# Shaping a minibinder against a DUF3024 protein

The target, a DUF3024 domain-containing protein from Gammaproteobacteria: MSQYTFPVTPQLNAISEFLSEAHARIQQNFTTINPVVGINQQMRASGIPADVITIDCLTSNRRILIILHDSTPDVARYQFGKRDRDPEKAYREIALNALTADQLYQWMGEYFSE

The starting binder, 76 residues long: SKEERRARIRAMMFAMFVILLALLRGRGDLEAAEKIYKAFAKIAEENGAGDSPFFRELRKEFEEAVEEIKRKRAKQ

In silico complex, binder last:
């Protein structure tokens, strides 16, 4: 499960590094938030050049979902939702270069603390 | 567990929906979009989600986007 089935894209690598930093900062500053990060490359097996990142707070069932598509490498698509129910259809876009460790830290701290 | 599997399937189906709509509305490539939609529908059926309210709504969104693209092309 710790192995990637497909090559890691530059955008996936960058976000993964930022997530590691943000996750460590969350653990330092919050006692009840221990987010679980998942990376899913299964769509690539179906010929869809995209990766999915999930950031889950298991105590609240809150989820930050991030979608990276190879044809739009400058954009990440995301949703703040719940992992125990069907997703809302709405999603938002953010420039990939704005999705820094600071931004991910703020997302996790704010959304998982509610 | 069953709940963890369901959560992973929900995330994947949503991601495929987002990509499908972006492809349809960005490029308007009906042939590529139909191919991806068929793969999406197959995965939903194999995981017991083919009749879910979420999947029915996604199918409706796909069909509406296709009709809008066809209307735009007919006006050119």
């Amino acid at each position: 499960m710790s192995q990637y089935t497909f090559p890691v894209t530059p955008q996936l690598n960058a976000i993964s590094e930022f997530l590691s930093e943000a996750h460590a900062r969350i653990q330092q500053n919050f006692t009840t938030i221990n987010p679980v990060v998942g990376i899913n490359q299964q769509m690539r097996a179906s010929g869809i050049p995209a990766d999915v990142i999930t950031i889950d707070c298991l105590t609240s069932n809150r989820r930050i979902l991030i979608i990276l598509h190879d044809s739009t490498p400058d954009v990440a698509r995301y949703q703040f939702g719940k992992r125990d129910r069907d997703p809302e259809k709405a999603y938002r876009e953010i420039a990939l270069n704005a999705l820094t460790a600071d931004q991910l830290y703020q997302w996790m701290g704010e959304y998982f603390s509610e | 567990s069953k709940e963890e599997r369901r959560a992973r399937i929900r995330a994947m189906m949503f991601a495929m929906f987002v990509i499908l709509l972006a492809l349809l509305r960005g490029r308007g490539d009906l042939e590529a979009a139909e191919k991806i939609y068929k793969a999406f529908a197959k995965i939903a059926e194999e995981n017991g989600a083919g009749d879910s309210p979420f999947f029915r709504e996604l199918r409706k969104e796909f069909e509406e986007a296709v009709e809008e693209i066809k209307r735009k092309r007919a006006k050119q």

The site centers on target strands carrying Leu65 and Ile67, with hydrophobic Met43 and Ile48 nearby and a charge-rich loop including Arg83, Asp86 and Lys89. Binder helix 1 lies across the strands, helix 2 meets target Ile48, and helix 3 meets the charged loop.

Nothing here is measured; all structures and outcomes are computed predictions. Each step mutates the parent sequence, meaning the best design so far. Residues belong to the binder unless marked as the target's.

## Glu4Gln + Arg10Asn + Ala15Glu + Glu61Lys

Problem: Glu4 grazes target Arg83, Arg10 and Glu61 form salt bridges with target Asp86 and Lys89, and Ala15 rests on target Met43 and Ile67. Which way do these mutations move binding?

Solution: Sharply downward, by prediction, with no reliable pose. Losing salt bridges while pushing a charge against hydrophobic residues is a plausible cause.

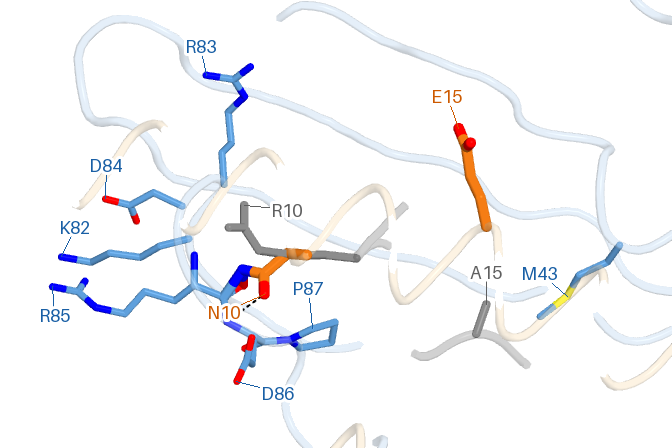
Arg10Asn and Ala15Glu near target Met43 and Asp86, with old side chains gray, new ones orange and target residues blue. Dashes in these pictures mark polar contacts in a single prediction; the text goes by what most predictions agree on, which may be fewer bonds.

## Val18Leu + Ala22Val + Phe54Ile

Problem: Val18 contacts target Ile67, Arg77 and Tyr91, Ala22 brushes target Arg77, and Phe54 covers target Asp86 and Pro87. After these mutations, does binding go down?

Solution: Yes, predicted binding falls steeply, and the binder's placement becomes uncertain. All the replacements are hydrophobic, so shape is probably the difficulty.

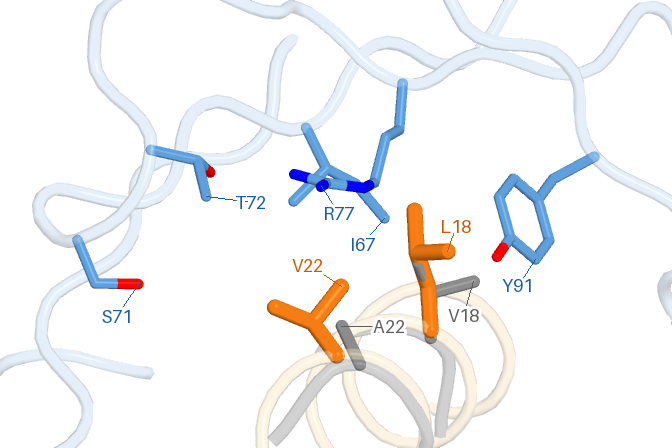
Val18Leu and Ala22Val near target Ile67, Arg77 and Tyr91.

## Ala7Ser + Met16Leu

Problem: Ala7 touches target Arg83 and hydrogen-bonds through its backbone to target Arg63; Met16 contacts target Met43 and Ile48. Does this pair leave the target bound more firmly?

Solution: Yes, more firmly in the model, and both are kept. Ser7 adds hydrogen bonds to target Arg63 and the Arg83 backbone, while Leu16 retains target Met43. The small hydroxyl may explain the gain, though it is not tested alone.

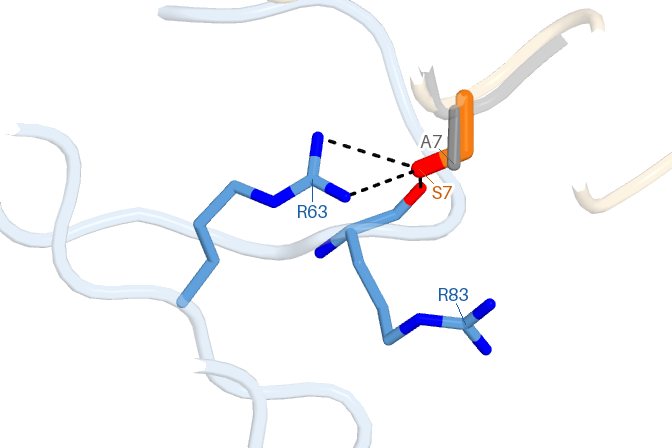
Ala7Ser beside target Arg63 and Arg83.

## Phe14Tyr + Val18Ala + Ile19Val

Problem: Phe14, Val18 and Ile19 together cover target strand residues including Leu65, Ile67 and His69. In what direction, if any, does binding move?

Solution: Far downward, by prediction, with no dependable pose. Trimming two side chains and adding a hydroxyl may spoil the hydrophobic center.

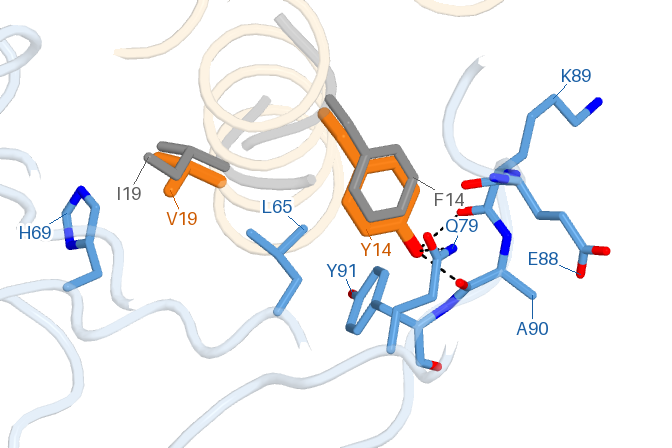
Phe14Tyr and Ile19Val near target Leu65, His69 and Gln79.

## Phe14Met

Problem: Phe14 sits against target Leu65, Gln79, Pro87 and Lys89. Does methionine lower binding?

Solution: No, predicted binding rises instead, and Met14 joins the parent sequence. It keeps target Leu65 and Pro87, while Ala15 and Ala22 settle against target Val52 and Arg77. A flexible chain may let the helix seat better than a ring does.

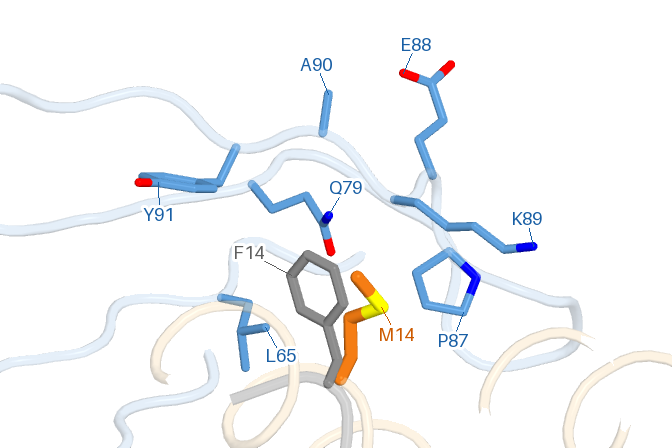
Phe14Met near target Leu65 and Pro87.

## Ala22Thr

Problem: Ala22 now leans on target Arg77. Does threonine hold the target more firmly?

Solution: No, less firmly in the model, so alanine stays. Thr22 hydrogen-bonds to target Arg77, but Arg25 and Glu61 lose packing against target Tyr91 and Lys89. In this parent sequence, those losses may outweigh the bond.

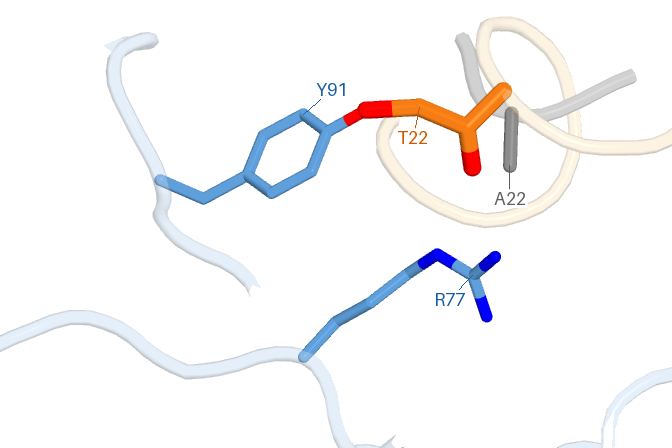
Ala22Thr beside target Arg77 and Tyr91.

## Ala22Val + Arg25Leu + Ala39Met + Glu57Arg

Problem: Ala22 contacts target Arg77, Arg25 hydrogen-bonds to target Tyr91, Ala39 skims target Ser46 and Ile48, and Glu57 grazes target Lys89. Where does binding go?

Solution: Steeply downward, by prediction, and no convincing complex emerges. Leu25 cannot keep the hydrogen bond, and Arg57 may repel target Lys89, but neither effect is isolated.

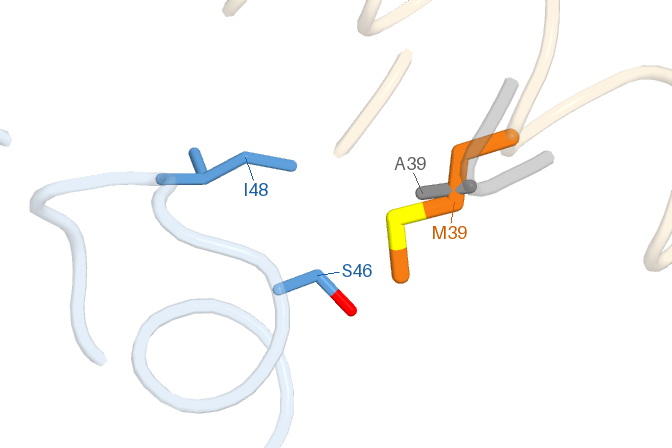
Ala39Met near target Ser46 and Ile48.

## Met12Phe + Phe17Tyr + Ile36Val

Problem: Met12 only just reaches target Asn40, Gln42 and Met43; Phe17 contacts target Lys89, and Ile36 target Ile48. Does binding drop?

Solution: No, computed binding goes up, and all three are carried forward. Phe12 lies against the residues methionine only brushed, while Tyr17 and Val36 keep their partners. The ring's broad face may contribute.

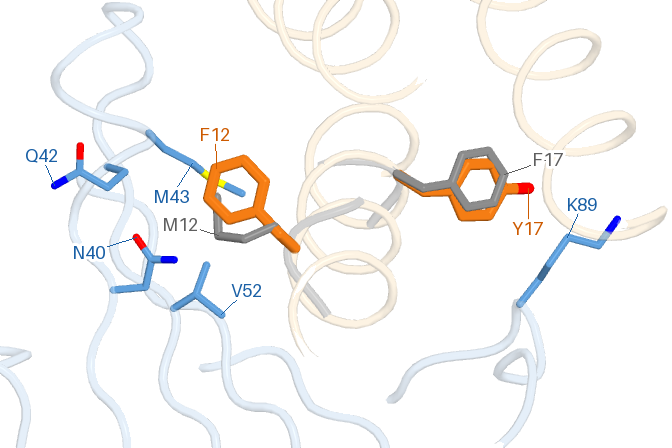
Met12Phe and Phe17Tyr near target Gln42, Met43 and Lys89.

## Ala11Leu

Problem: Ala11 rests against target Arg63. Does leucine give a firmer hold?

Solution: No, the predicted hold is much weaker. Leu11 also reaches target Thr54, but Ser7 loses its hydrogen bonds to target Arg63. The extra bulk probably displaces this end of the helix.

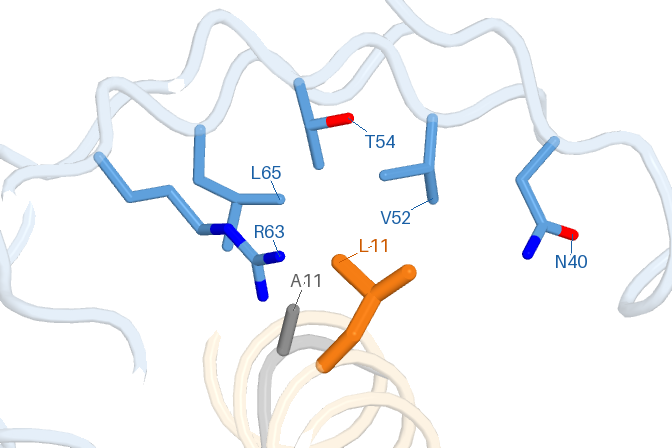
Ala11Leu near target Thr54 and Arg63.

## Ile19Val + Arg25Glu + Ala39Leu

Problem: Ile19 contacts target Met43, Ile67 and His69, Arg25 bonds to target Tyr91, and Ala39 skims target Ser46 and Ile48. Which way does binding shift?

Solution: Upward, by prediction, giving a new parent sequence. Leu39 meets target Ile48, and Phe55 gains target Asp86 and Pro87. That packing may offset the apparent costs: Val19 leaves target Ile67, Glu25 sits near the like-charged target Glu93, and Arg10 loses its salt bridge.

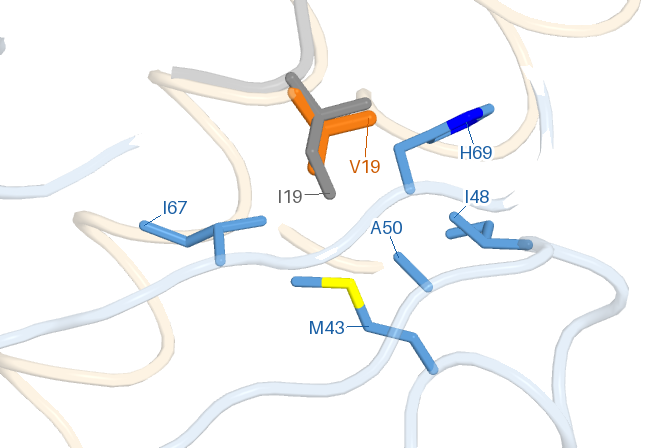
Ile19Val among target Met43, Ile67 and His69.

## Phe12Leu + Leu16Met + Leu39Ala

Problem: Phe12 covers target Asn40, Gln42 and Met43; Leu16 touches target Met43, and Leu39 target Ile48. Does binding go down?

Solution: Yes, predicted binding declines. Met16 keeps its partner, but Leu12 retains only target Gln42, and Ala39 scarcely reaches the target. Thinner coverage is the likely cost.

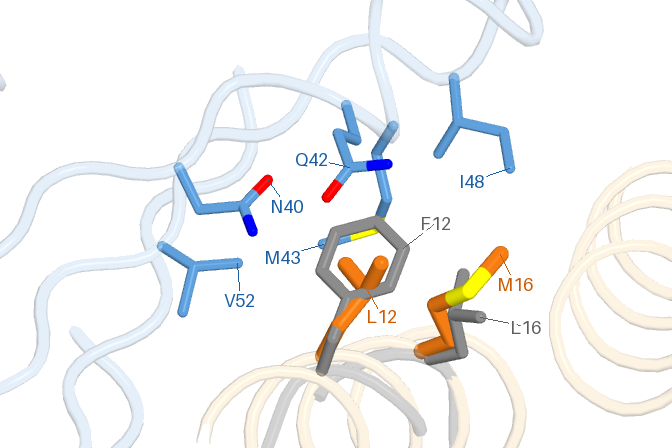
Phe12Leu and Leu16Met near target Asn40, Gln42 and Met43.

## Ser7Trp + Ala15Tyr + Leu16Tyr

Problem: Ser7 hydrogen-bonds to target Arg63 and Arg83, Ala15 faces target Val52 and Ile67, and Leu16 touches target Met43. Do aromatic replacements bind more firmly?

Solution: No, far less firmly in the model, which finds no reliable placement. Large rings probably cannot fit where serine and alanine sit, and serine's hydroxyl is gone.

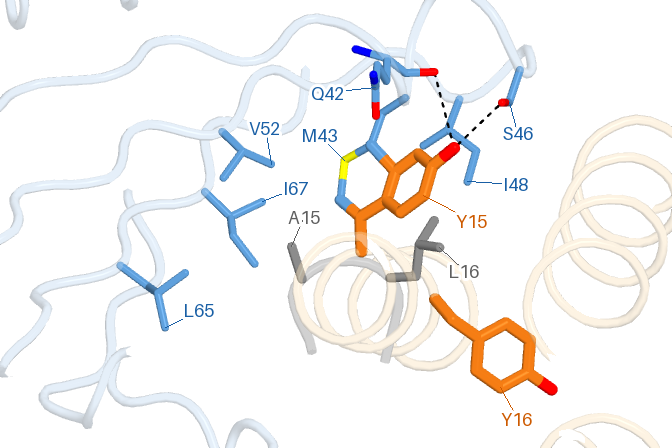
Ala15Tyr and Leu16Tyr near target Met43, Val52 and Ile67.

## Ala11Glu + Leu16Phe

Problem: Ala11 contacts target Arg63, and Leu16 target Met43. In what direction does this pair move binding?

Solution: Far downward, by prediction. Glu11 hydrogen-bonds to target Asn40 and presses against target Val52 and Thr54, while Phe16 keeps its partner. Ser7 loses its bond to the target Arg83 backbone, again suggesting crowding at position 11, though Phe16 may contribute.

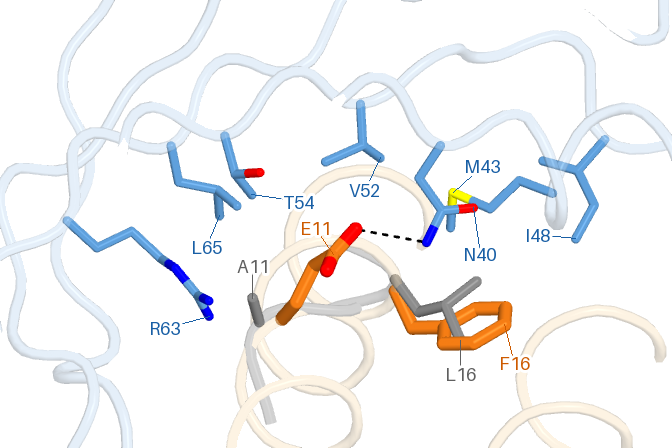
Ala11Glu and Leu16Phe near target Asn40, Met43 and Thr54.

## Ala15Gly + Phe54Val

Problem: Ala15 sits on target Val52 and Ile67, and Phe54 spans target Asp86 through Lys89. Does shrinking them reduce binding?

Solution: Yes, modelled binding goes down. Gly15 makes only glancing contact, and Val54 keeps just target Asp86. Lost packing probably matters, and glycine may also loosen the helix.

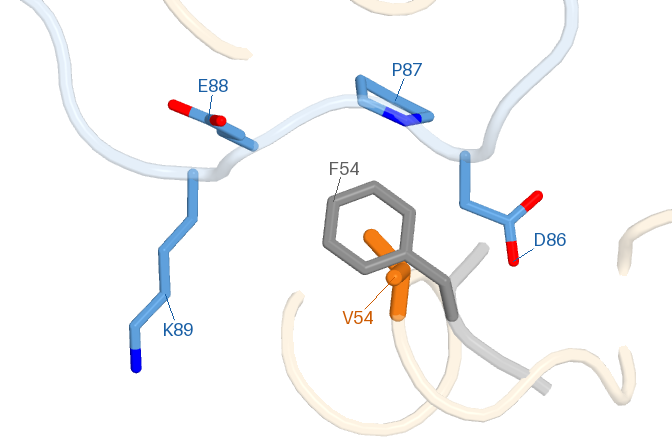
Phe54Val beside target Asp86 through Lys89.

## Val36Leu + Leu39Pro + Phe54Val

Problem: Val36 and Leu39 both touch target Ile48, while Phe54 lines the target's charged loop. Is the target now held more firmly?

Solution: No, much less firmly by prediction, with no trustworthy pose. Proline probably disrupts helix 2, compounding the loss of the Phe54 ring.

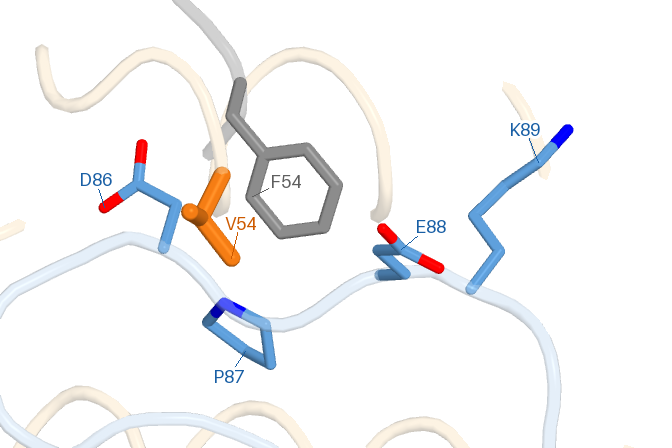
Phe54Val with target Asp86, Pro87, Glu88 and Lys89.

## Val18Phe + Glu25Phe + Phe54Leu

Problem: Val18 contacts target Ile67, Arg77 and Tyr91, Glu25 lies near target Glu93, and Phe54 covers target Asp86 through Lys89. Which way does binding move?

Solution: Downward in the model. Phe18 spreads toward target Leu65 and Gln79 but leaves target Arg77, and Met14 loses target Gln79. Phe25 merely grazes target Tyr91, and Leu54 gives up target Glu88. The ring at 18 may gain contacts at its neighbor's expense.

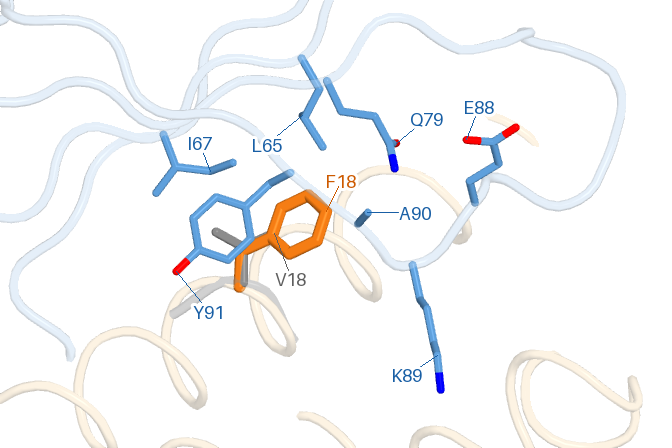
Val18Phe among target Leu65, Ile67, Gln79 and Tyr91.

## Ala11His + Leu58Thr

Problem: Ala11 touches target Arg63, and Leu58 target Lys89. Does binding fall after these mutations?

Solution: Yes, predicted binding falls sharply. His11 hydrogen-bonds to target Arg63, but Arg10 loses its bond to the target Arg83 backbone, and Phe55 and Thr58 disengage from the loop. Bulk at position 11 is again a suspect.

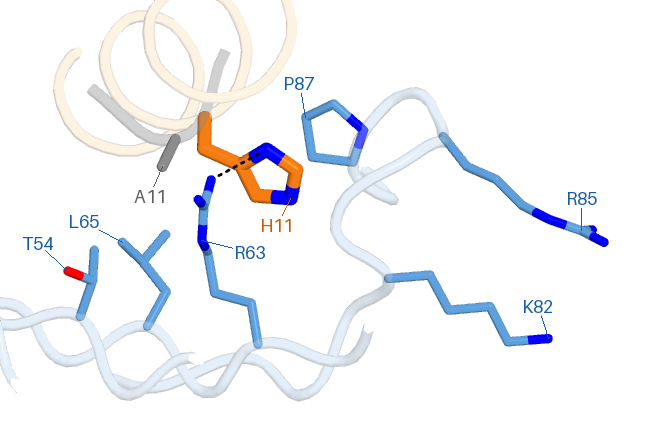
Ala11His near target Thr54, Arg63 and Leu65.

## Ala22Thr + Ala32Met + Ala33Ile + Lys35Arg

Problem: Ala22 contacts target Arg77, Ala32 and Ala33 have no lasting target contact, and Lys35 skims target Ser46 through Ile48. Does this set bind more firmly?

Solution: Yes, more firmly by prediction, and all four are kept. Met32 reaches target Ile48 and Pro49, while Arg35 lies along target Ser46 through Ile48 and hydrogen-bonds to the target Gly47 backbone. Thr22 bonds to target Arg77 and touches target His69, Glu4 pairs with target Arg83, and Ile33 stays unengaged. Since Ala22Thr alone loses ground earlier, the new helix 2 contacts plausibly supply the gain.

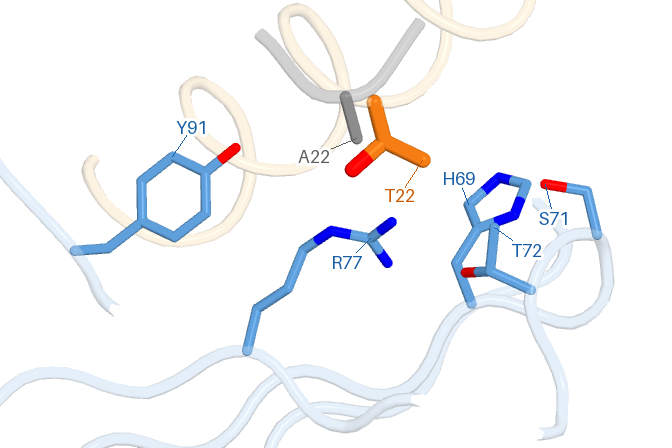
Ala22Thr near target His69 and Arg77.

## The resulting design

The last step gives the best design overall, predicted to bind far better than the start and with a confidently modelled interface: SKEERRSRIRAFMMALYVVLLTLLEGRGDLEMIERVYKLFAKIAEENGAGDSPFFRELRKEFEEAVEEIKRKRAKQ

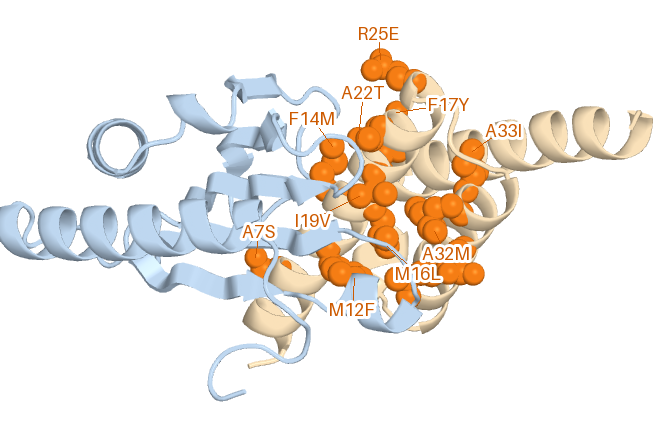
The final complex, with the target pale blue, the binder pale orange and side chains that differ from the start as orange spheres.

## What this target wants

The predictions favor a closely fitted hydrophobic face on helix 1. Flexible Met14 and modest Val18 and Val19 cover the target's strands, while Phe12 and Leu16 meet target Met43. Positions 11 and 15 do best as alanine, and Ser7 and Arg10 supply hydrogen bonds around target Arg63 and Arg83.

On the flanks, they favor hydrophobic side chains at 32, 36 and 39 around target Ile48, with Arg35 reaching the nearby backbone. Along the target's charged loop, they favor keeping aromatic Phe54, with Leu58 and acidic Glu61 at target Lys89. Most of these preferences come from combined mutations, so individual contributions remain uncertain.

They disfavor bulk at 11, large rings at 7, 15 or 18, charge in the hydrophobic center, smaller side chains at 12 or 54, and glycine or proline within the helices. A new contact is a poor trade when it appears to dislodge those already holding the binder in place.